Mutating a minibinder against an N,N'-diacetylchitobiose-specific enzyme IIA

The target is the N,N'-diacetylchitobiose-specific phosphotransferase enzyme IIA component from Gammaproteobacteria.

Target sequence: MDLENEVMELIANAGYARSLVFQAMRCAREEEDFVQAEQYMQQAQEALSGAHHVQTKLIEMDEGSGKIPVHLVMVHAQDHLMNAIMLMEMGREIIALHQKIAR

Starting binder sequence: SLRRWKKRALQMAEKLVKEAGMDAFDFDEFGVDEDDVDVDTLEAILEKAEEIVEEAEESGDGNAVKLKHAVDMIEDTFDLVFLLAEAEKAQ

The predicted pose of the binder on its target:
């Protein structure tokens, strides 16, 4: 496994997911197109699954014992991942709110 | 090493530019030393990537905005790598 490449993939996937969630919320708010909003959220989930897969590989290699040295860039990447995960949860709440409002 | 982190950040930025439909974008045109990328060169490459993504966004390509955010996150990470490299030299 090329650690640096995997961490950069994680960062890129988190950014992609973040953008897709913003598009989903915009779709729900401005167009009331909740089918399209859900499609964007599904794409965001797929991007995050890729990033989570990288995280899982790192955890397995570390074996919970600190066998992998932790670099600040890896911490930075995890921050982006956690932010994207939080945005997914908030995005689902915002979309649900717009669905309720549009009724 | 910090040199490997720089190289991987550059490779990811190049990949994202190509995925946005900028196949003629060649990092060799920026005089990149693939073994030691300086910060000014990578910043120029990332700025060009953002411009190309924004032009794709203006033409209605729905993926351009999404890729722009990924490029922004790579650039943010490169700034961190650059700061670490400067701190290492100060020692």
């Amino acid at each position: 496994m090329d650690l640096e490449n995997e961490v950069m993939e994680l960062i890129a996937n988190a950014g992609y997911a973040r953008s897709l969630v913003f598009q989903a919320m915009r779709c729900a708010r401005e167009e009331e197109d909740f089918v399209q909003a859900e499609q964007y959220m599904q794409q965001a989930q797929e991007a995050l699954s890729g990033a989570h897969h990288v995280q899982t590989k790192l955890i397995e290699m570390d074996e919970g014992s600190g066998k992998i040295p932790v670099h600040l860039v890896m911490v930075h990447a995890q921050d982006h991942l956690m932010n994207a995960i939080m945005l997914m949860e908030m995005g689902r709440e915002i979309i649900a709110l717009h669905q309720k409002i549009a009724r | 090493s910090l040199r490997r982190w720089k190289k991987r950040a550059l490779q990811m930025a190049e990949k994202l530019v190509k995925e946005a439909g900028m196949d003629a974008f060649d990092f060799d045109e920026f005089g990149v030393d693939e073994d030691d990328v300086d910060v000014d060169t990578l910043e120029a490459i990332l700025e060009k990537a953002e411009e190309i993504v924004e032009e794709a966004e203006e033409s209605g390509d729905g993926n351009a905005v999404k890729l722009k955010h990924a490029v922004d996150m790579i650039e943010d990470t490169f700034d961190l790598v650059f700061l670490l490299a400067e701190a290492e030299k100060a020692q």

Nothing here is measured at the bench; all structures and effects on binding are computed predictions.

1. Once N63Y+T77P is introduced, the binder is predicted to become far weaker. Both positions lie in binder helix 3. N63 has no steady contact with the target, whereas T77 packs against target M8, I11 and H76 and hydrogen-bonds to that histidine. The candidate has no reliable pose from which to read new contacts. Proline lacks a backbone NH and could distort the helix where it meets the target, though the two mutations are not tested separately. The starting design remains the template, the design on which the next candidate is built.

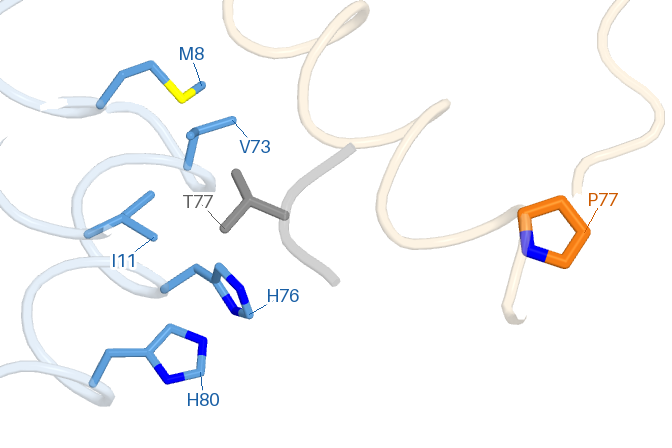
T77P, overlaid on the earlier pose near target M8, I11 and H76, with the old side chain gray, the new one orange and target residues blue. The close-ups each come from a single predicted structure, whose polar contacts are dashed; the discussion ignores those that don't recur across predictions.

2. The H69F variant brings no predicted gain and no loss. In helix 3, H69 touches and hydrogen-bonds to target S19. Phenylalanine gives up that bond but spreads across target Y16, S19, L20, Q23 and Y40, while binder D72 takes over as a hydrogen-bond partner for the serine. These changes may offset one another; a wider footprint is not in itself an improvement. The template keeps H69.

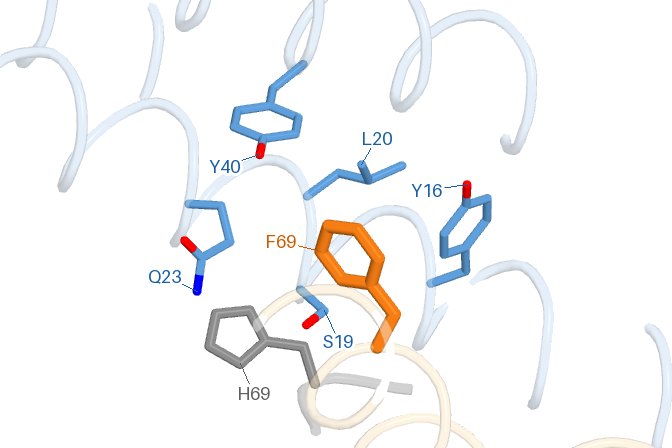
H69F beside target Y16, S19, L20, Q23 and Y40, with the old binder laid onto the new pose.

3. Should W5F+M73A be adopted, the target is expected to be held more tightly. In helix 1, F5 keeps the tryptophan's contacts with target E4, V7, M8 and V73 but not those with target H71 and M74. In helix 3, M73 lies against target A14, G15, R18 and H80, whereas A73 meets target A12 and Y16. Elsewhere, binder S1 gains a backbone hydrogen bond to target E4, binder V65 reaches target Y40, and binder H69 reaches target Q23. Binder M12 leaves target M8, and binder L84 leaves target L72. Smaller side chains may let the helices settle differently, but neither mutation can be credited alone. Both enter the template.

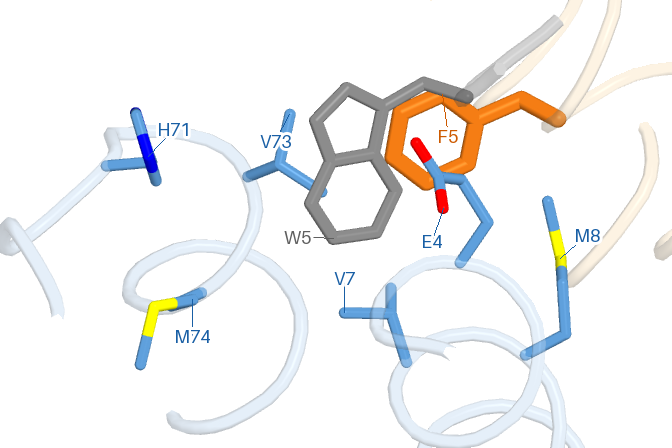
W5F among target E4, V7, M8, H71, V73 and M74.

4. Bottom line on R8K: predicted binding is essentially unaffected. Like the arginine, lysine at this helix 1 position forms a salt bridge with target D2 and rests against target E4 and N5. It also touches target M8, to no evident benefit. Either long, positive side chain appears to suit this acidic patch. R8 stays.

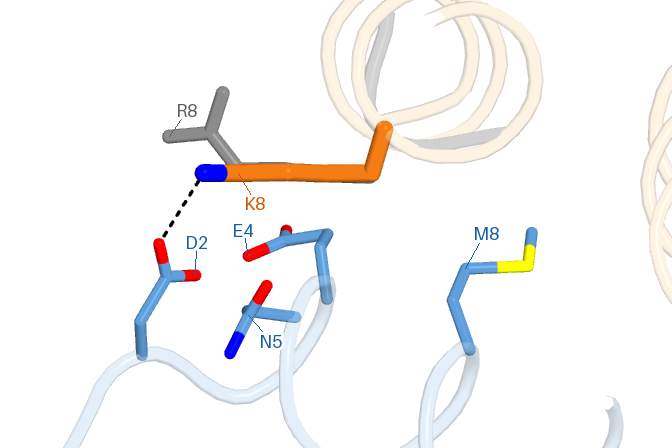
R8K with target D2, E4, N5 and M8.

5. If V65D is engineered into this binder, the target is predicted to find it a tighter partner. V65, in helix 3, packs against target Q23 and Y40. Aspartate replaces that packing with a hydrogen bond to target Q23. A carboxylate can accept a bond from the glutamine amide, as valine's side chain cannot, which plausibly explains the gain. D65 joins the template.

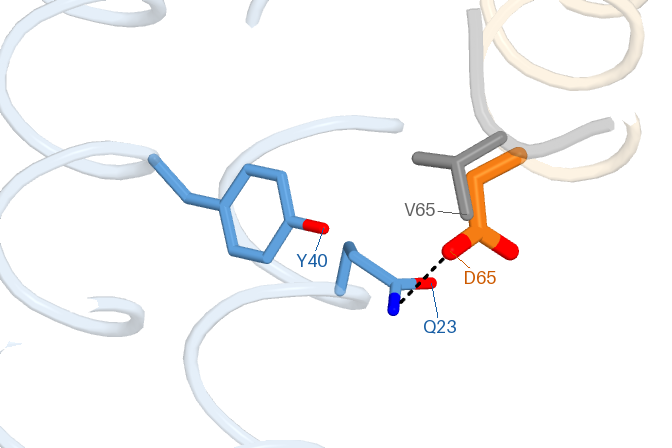
V65D next to target Q23 and Y40.

6. Once H69R is introduced, the modelled complex becomes tighter. By now H69 contacts target Y16, S19, L20 and Q23, with a hydrogen bond to the serine. Arginine covers the same residues but bonds to target Y16 and Q23 instead. Nearby, binder D65 trades its side-chain bond to target Q23 for a backbone one and settles against target Q23 and Y40. Arginine probably suits the site because its long stem can pack while its tip reaches polar partners. R69 is carried forward.

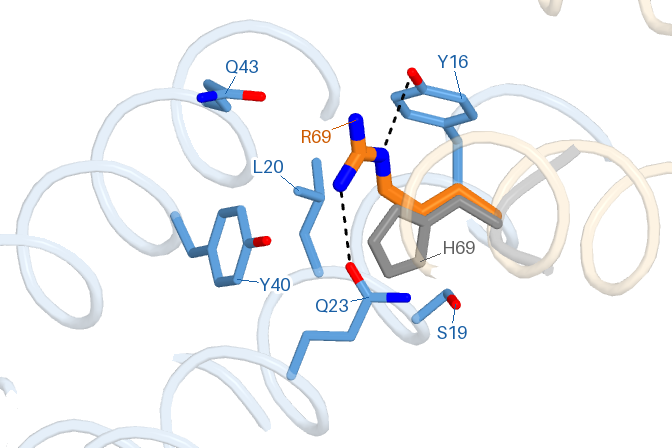
H69R with target Y16, S19, L20, Q23, Y40 and Q43.

7. The D65N variant comes out level with the template in predicted binding. Asparagine retains the backbone hydrogen bond and packing with target Q23, as well as a hydrogen bond that D65 makes to target Y40. Only the packing against that tyrosine goes. This suggests that a small polar side chain matters more here than a negative charge. The template retains D65.

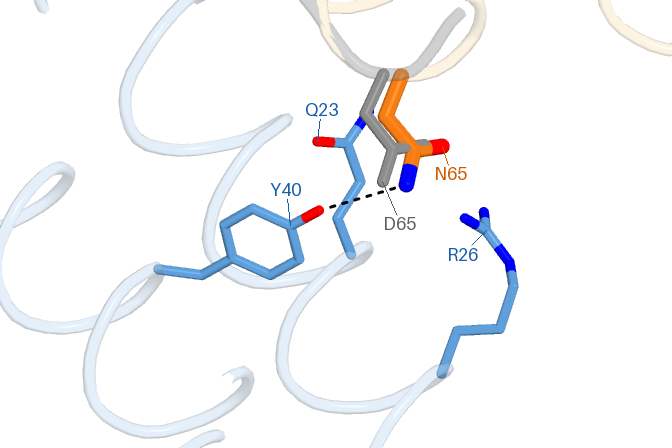
D65N near target Q23, R26 and Y40.

8. Should T77S be adopted, the target is predicted to be held more weakly. In the template, T77 sits against target M8, I11 and A12, a nonpolar patch. Serine only grazes the methionine and isoleucine. The side chains differ by one methyl group, so that methyl probably fills useful space between the helices. T77 is kept.

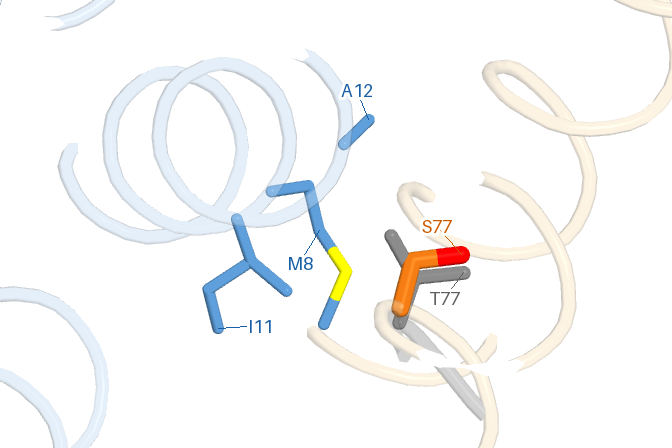
T77S facing target M8, I11 and A12.

9. Bottom line on R69Y: much poorer predicted binding. The mutation removes the arginine that hydrogen-bonds to target Y16 and Q23 and also lies across target S19 and L20. The candidate cannot be placed on the target with confidence, so no new contacts explain the drop. A rigid ring may be unable to reproduce arginine's flexible reach. Phenylalanine is tolerated in candidate 2, but there it replaces histidine in an earlier template. R69 stays.

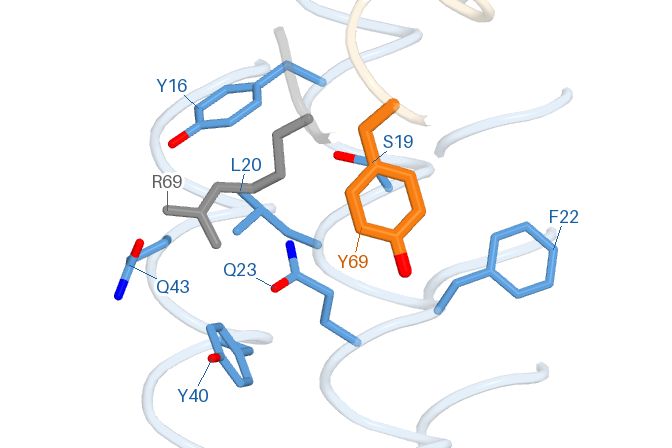
R69Y with nearby target residues, including Y16, S19, L20 and Q23.

10. If M12Y is engineered into this binder, the target is expected to find it a looser partner. M12, in helix 1, lies against target E9 and A12. Tyrosine keeps contact with target E9, hydrogen-bonds to it and touches target M8, but leaves target A12. The contacts do not clearly explain the loss, though an added hydrogen bond need not repay the cost of fitting a stiffer, larger side chain. The template is unchanged.

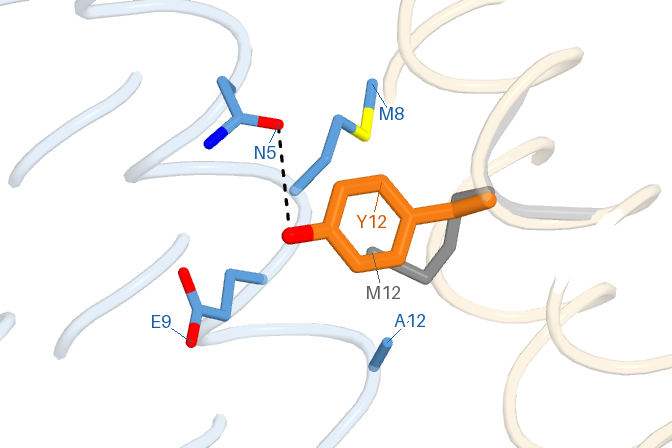
M12Y alongside target N5, M8, E9 and A12.

11. Once F5H+D72L is introduced, computed binding becomes far weaker. In the template, F5 covers target E4, V7, M8 and V73, while D72 in helix 3 touches and hydrogen-bonds to target S19. No dependable pose emerges for the candidate. Histidine brings polarity to a mostly nonpolar patch, and leucine removes a hydrogen-bond acceptor, so either or both could be responsible. Neither is carried forward.

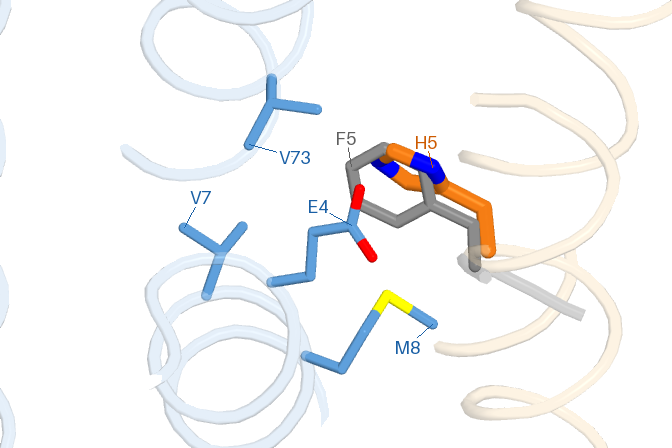
F5H with target E4, V7, M8 and V73.

12. The L84Y variant is one to drop, as it is predicted to bind the target worse. Toward the end of helix 3, leucine and tyrosine both rest on target V73. The larger, more polar side chain finds no additional partner, and the contacts alone do not account for the decline. L84 remains.

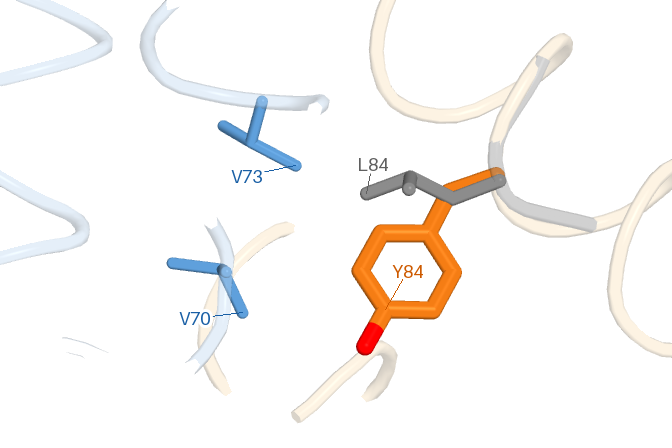
L84Y beside target V70 and V73.

13. Should L80S be adopted, the modelled hold on the target will weaken. L80, in helix 3, packs against target M8, I11 and H76, all of which serine scarcely reaches. Binder A9 also loses contact with target M8, and binder D65 no longer packs against target Y40. A short polar side chain likely leaves this largely nonpolar site underfilled, with effects that spread along the interface. The template keeps L80.

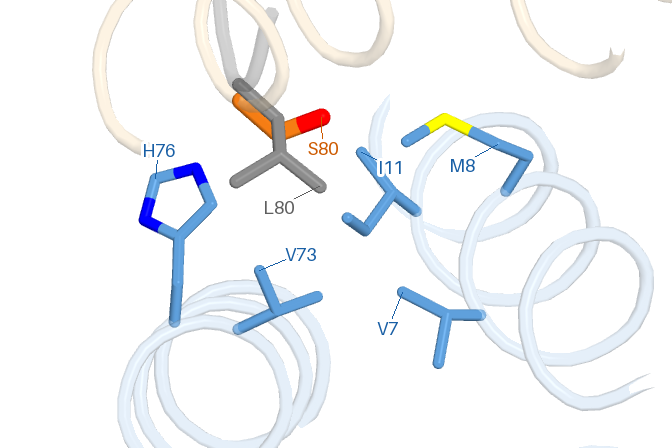
L80S among target V7, M8, I11, V73 and H76.

14. Bottom line on A70L: binding is computed to be far poorer. A70, in helix 3, only brushes target Y16, whereas leucine packs against target Y16 and S19. Binder R8 and M12 gain contact with target M8, and binder K66 with target Q23. However, binder D65 loses its packing and backbone hydrogen bond with target Q23, along with its hydrogen bond to target Y40. The extra bulk seems to push the helix out of position, so a light contact need not mean there is room to fill. A70 stays.

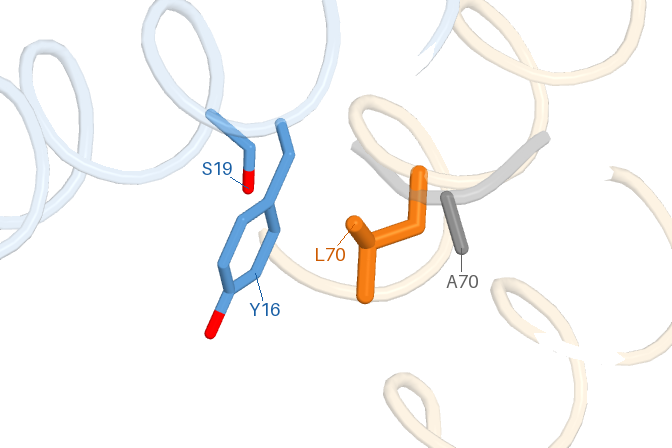
A70L near target Y16 and S19, with the old binder superimposed on the new pose.

15. If R69L+L80I is engineered into this binder, the target is predicted to find it a much looser partner. L69 still covers target Y16, S19, L20 and Q23 but cannot make arginine's hydrogen bonds. I80 retains contact with target M8, I11 and H76 and adds target V73, while binder D65 stops packing against target Y40. The missing hydrogen bonds are a plausible cause, although isoleucine's different branching may also contribute. Both mutations are discarded.

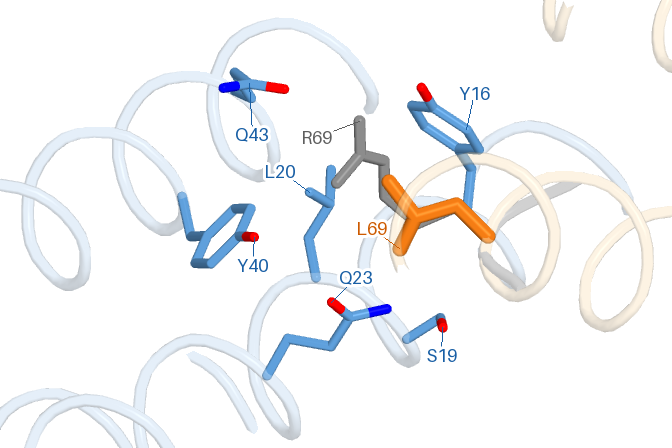
R69L with target Y16, S19, L20, Q23, Y40 and Q43.

16. Once D76Q+L80Q is introduced, the binder is expected to become much weaker. D76, in helix 3, forms a salt bridge with target R18 and touches target H80; Q76 has only a hydrogen bond to that histidine. Binder Q80 stays against target M8 and I11 but replaces leucine's packing against target H76 with a hydrogen bond. Losing a charge pair and putting an amide on a nonpolar surface could each be costly, and this candidate does not separate them. The template stands.

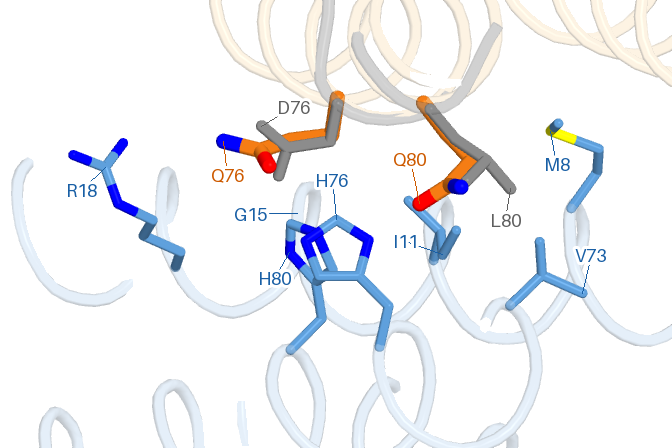
D76Q+L80Q with surrounding target residues, including M8, I11, R18, H76 and H80.

17. The L16M+L80Y variant is dropped, with far worse predicted binding. In helix 1, L16 makes only slight contact with target A12, while M16 reaches target Y16. Binder Y80 meets target M8, I11 and H76 just as leucine does, and binder D65 loses its packing against target Y40. Tyrosine may be too bulky for the site, but the contacts reveal little and the methionine cannot be ruled out. Both leucines remain.

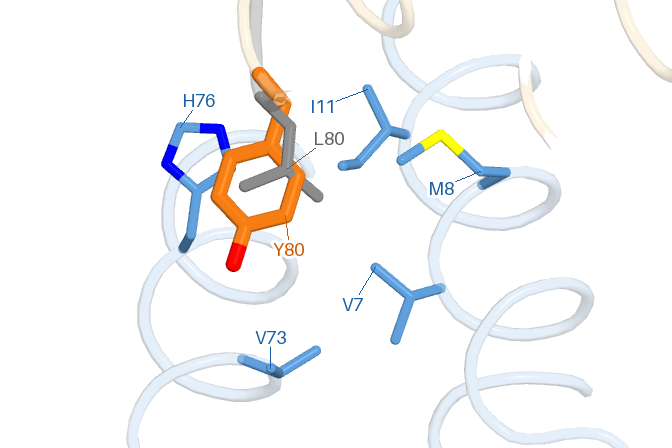
L80Y among target V7, M8, I11, V73 and H76.

18. Should A9Q be adopted, the target is predicted to be held far more weakly. A9, in helix 1, sits directly against target M8. The candidate yields no trustworthy pose, so the cause is uncertain, but a long polar side chain may not fit where a methyl group already reaches the target. A9 is retained.

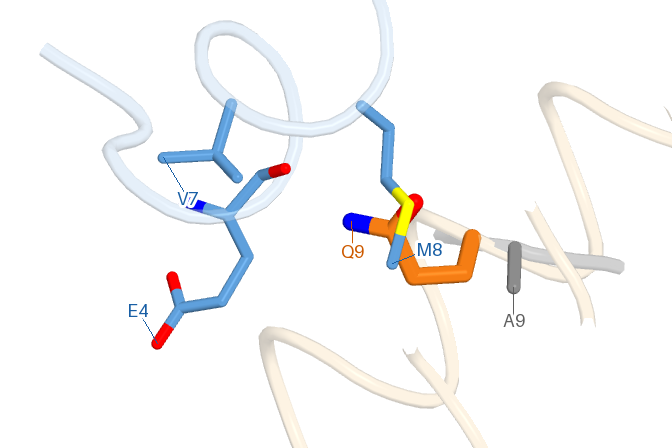
A9Q, overlaid on the earlier pose near target E4, V7 and M8.

The best design overall carries W5F+V65D+H69R+M73A. It is predicted to bind far better than the starting design, and its interface is modelled with confidence.

Final binder sequence: SLRRFKKRALQMAEKLVKEAGMDAFDFDEFGVDEDDVDVDTLEAILEKAEEIVEEAEESGDGNADKLKRAVDAIEDTFDLVFLLAEAEKAQ

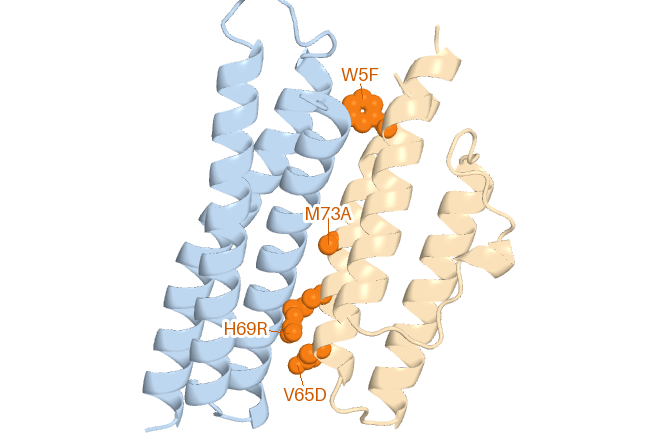
The final complex, with the target pale blue, the binder pale orange and the side chains that differ from the start as orange spheres.

The predictions favor a binder that fits closely over the nonpolar patch around target V7, M8, I11, A12 and V73. Helix 1 supplies phenylalanine at 5, a small alanine at 9 and a flexible methionine at 12. Helix 3 supplies alanine at 73, threonine with its methyl group at 77, and leucines at 80 and 84. The benefit of binder F5 and A73 is seen only as a pair.

Around that patch, the predictions favor matched polar groups. Binder position 69 does best with arginine, bonding to target Y16 and Q23. Position 65 takes aspartate or asparagine facing target Q23 and Y40, and position 8 takes arginine or lysine near target D2. Binder R4 pairs with target D2 and E4, binder D72 with target S19, and binder D76 with target R18, although none of these is tested alone.

The predictions argue against bulk at binder positions 9 and 70, serine at 77 or 80, and tyrosine at 12, 69 or 84. Proline at 77, histidine at 5, leucine at 69 or 72, glutamine at 76 and the other replacements for L80 are also suspect, on the weaker evidence of paired mutations. Added contacts often bring no predicted gain against this target, so side chains are best chosen to fit the available space and preserve the neighboring hydrogen bonds.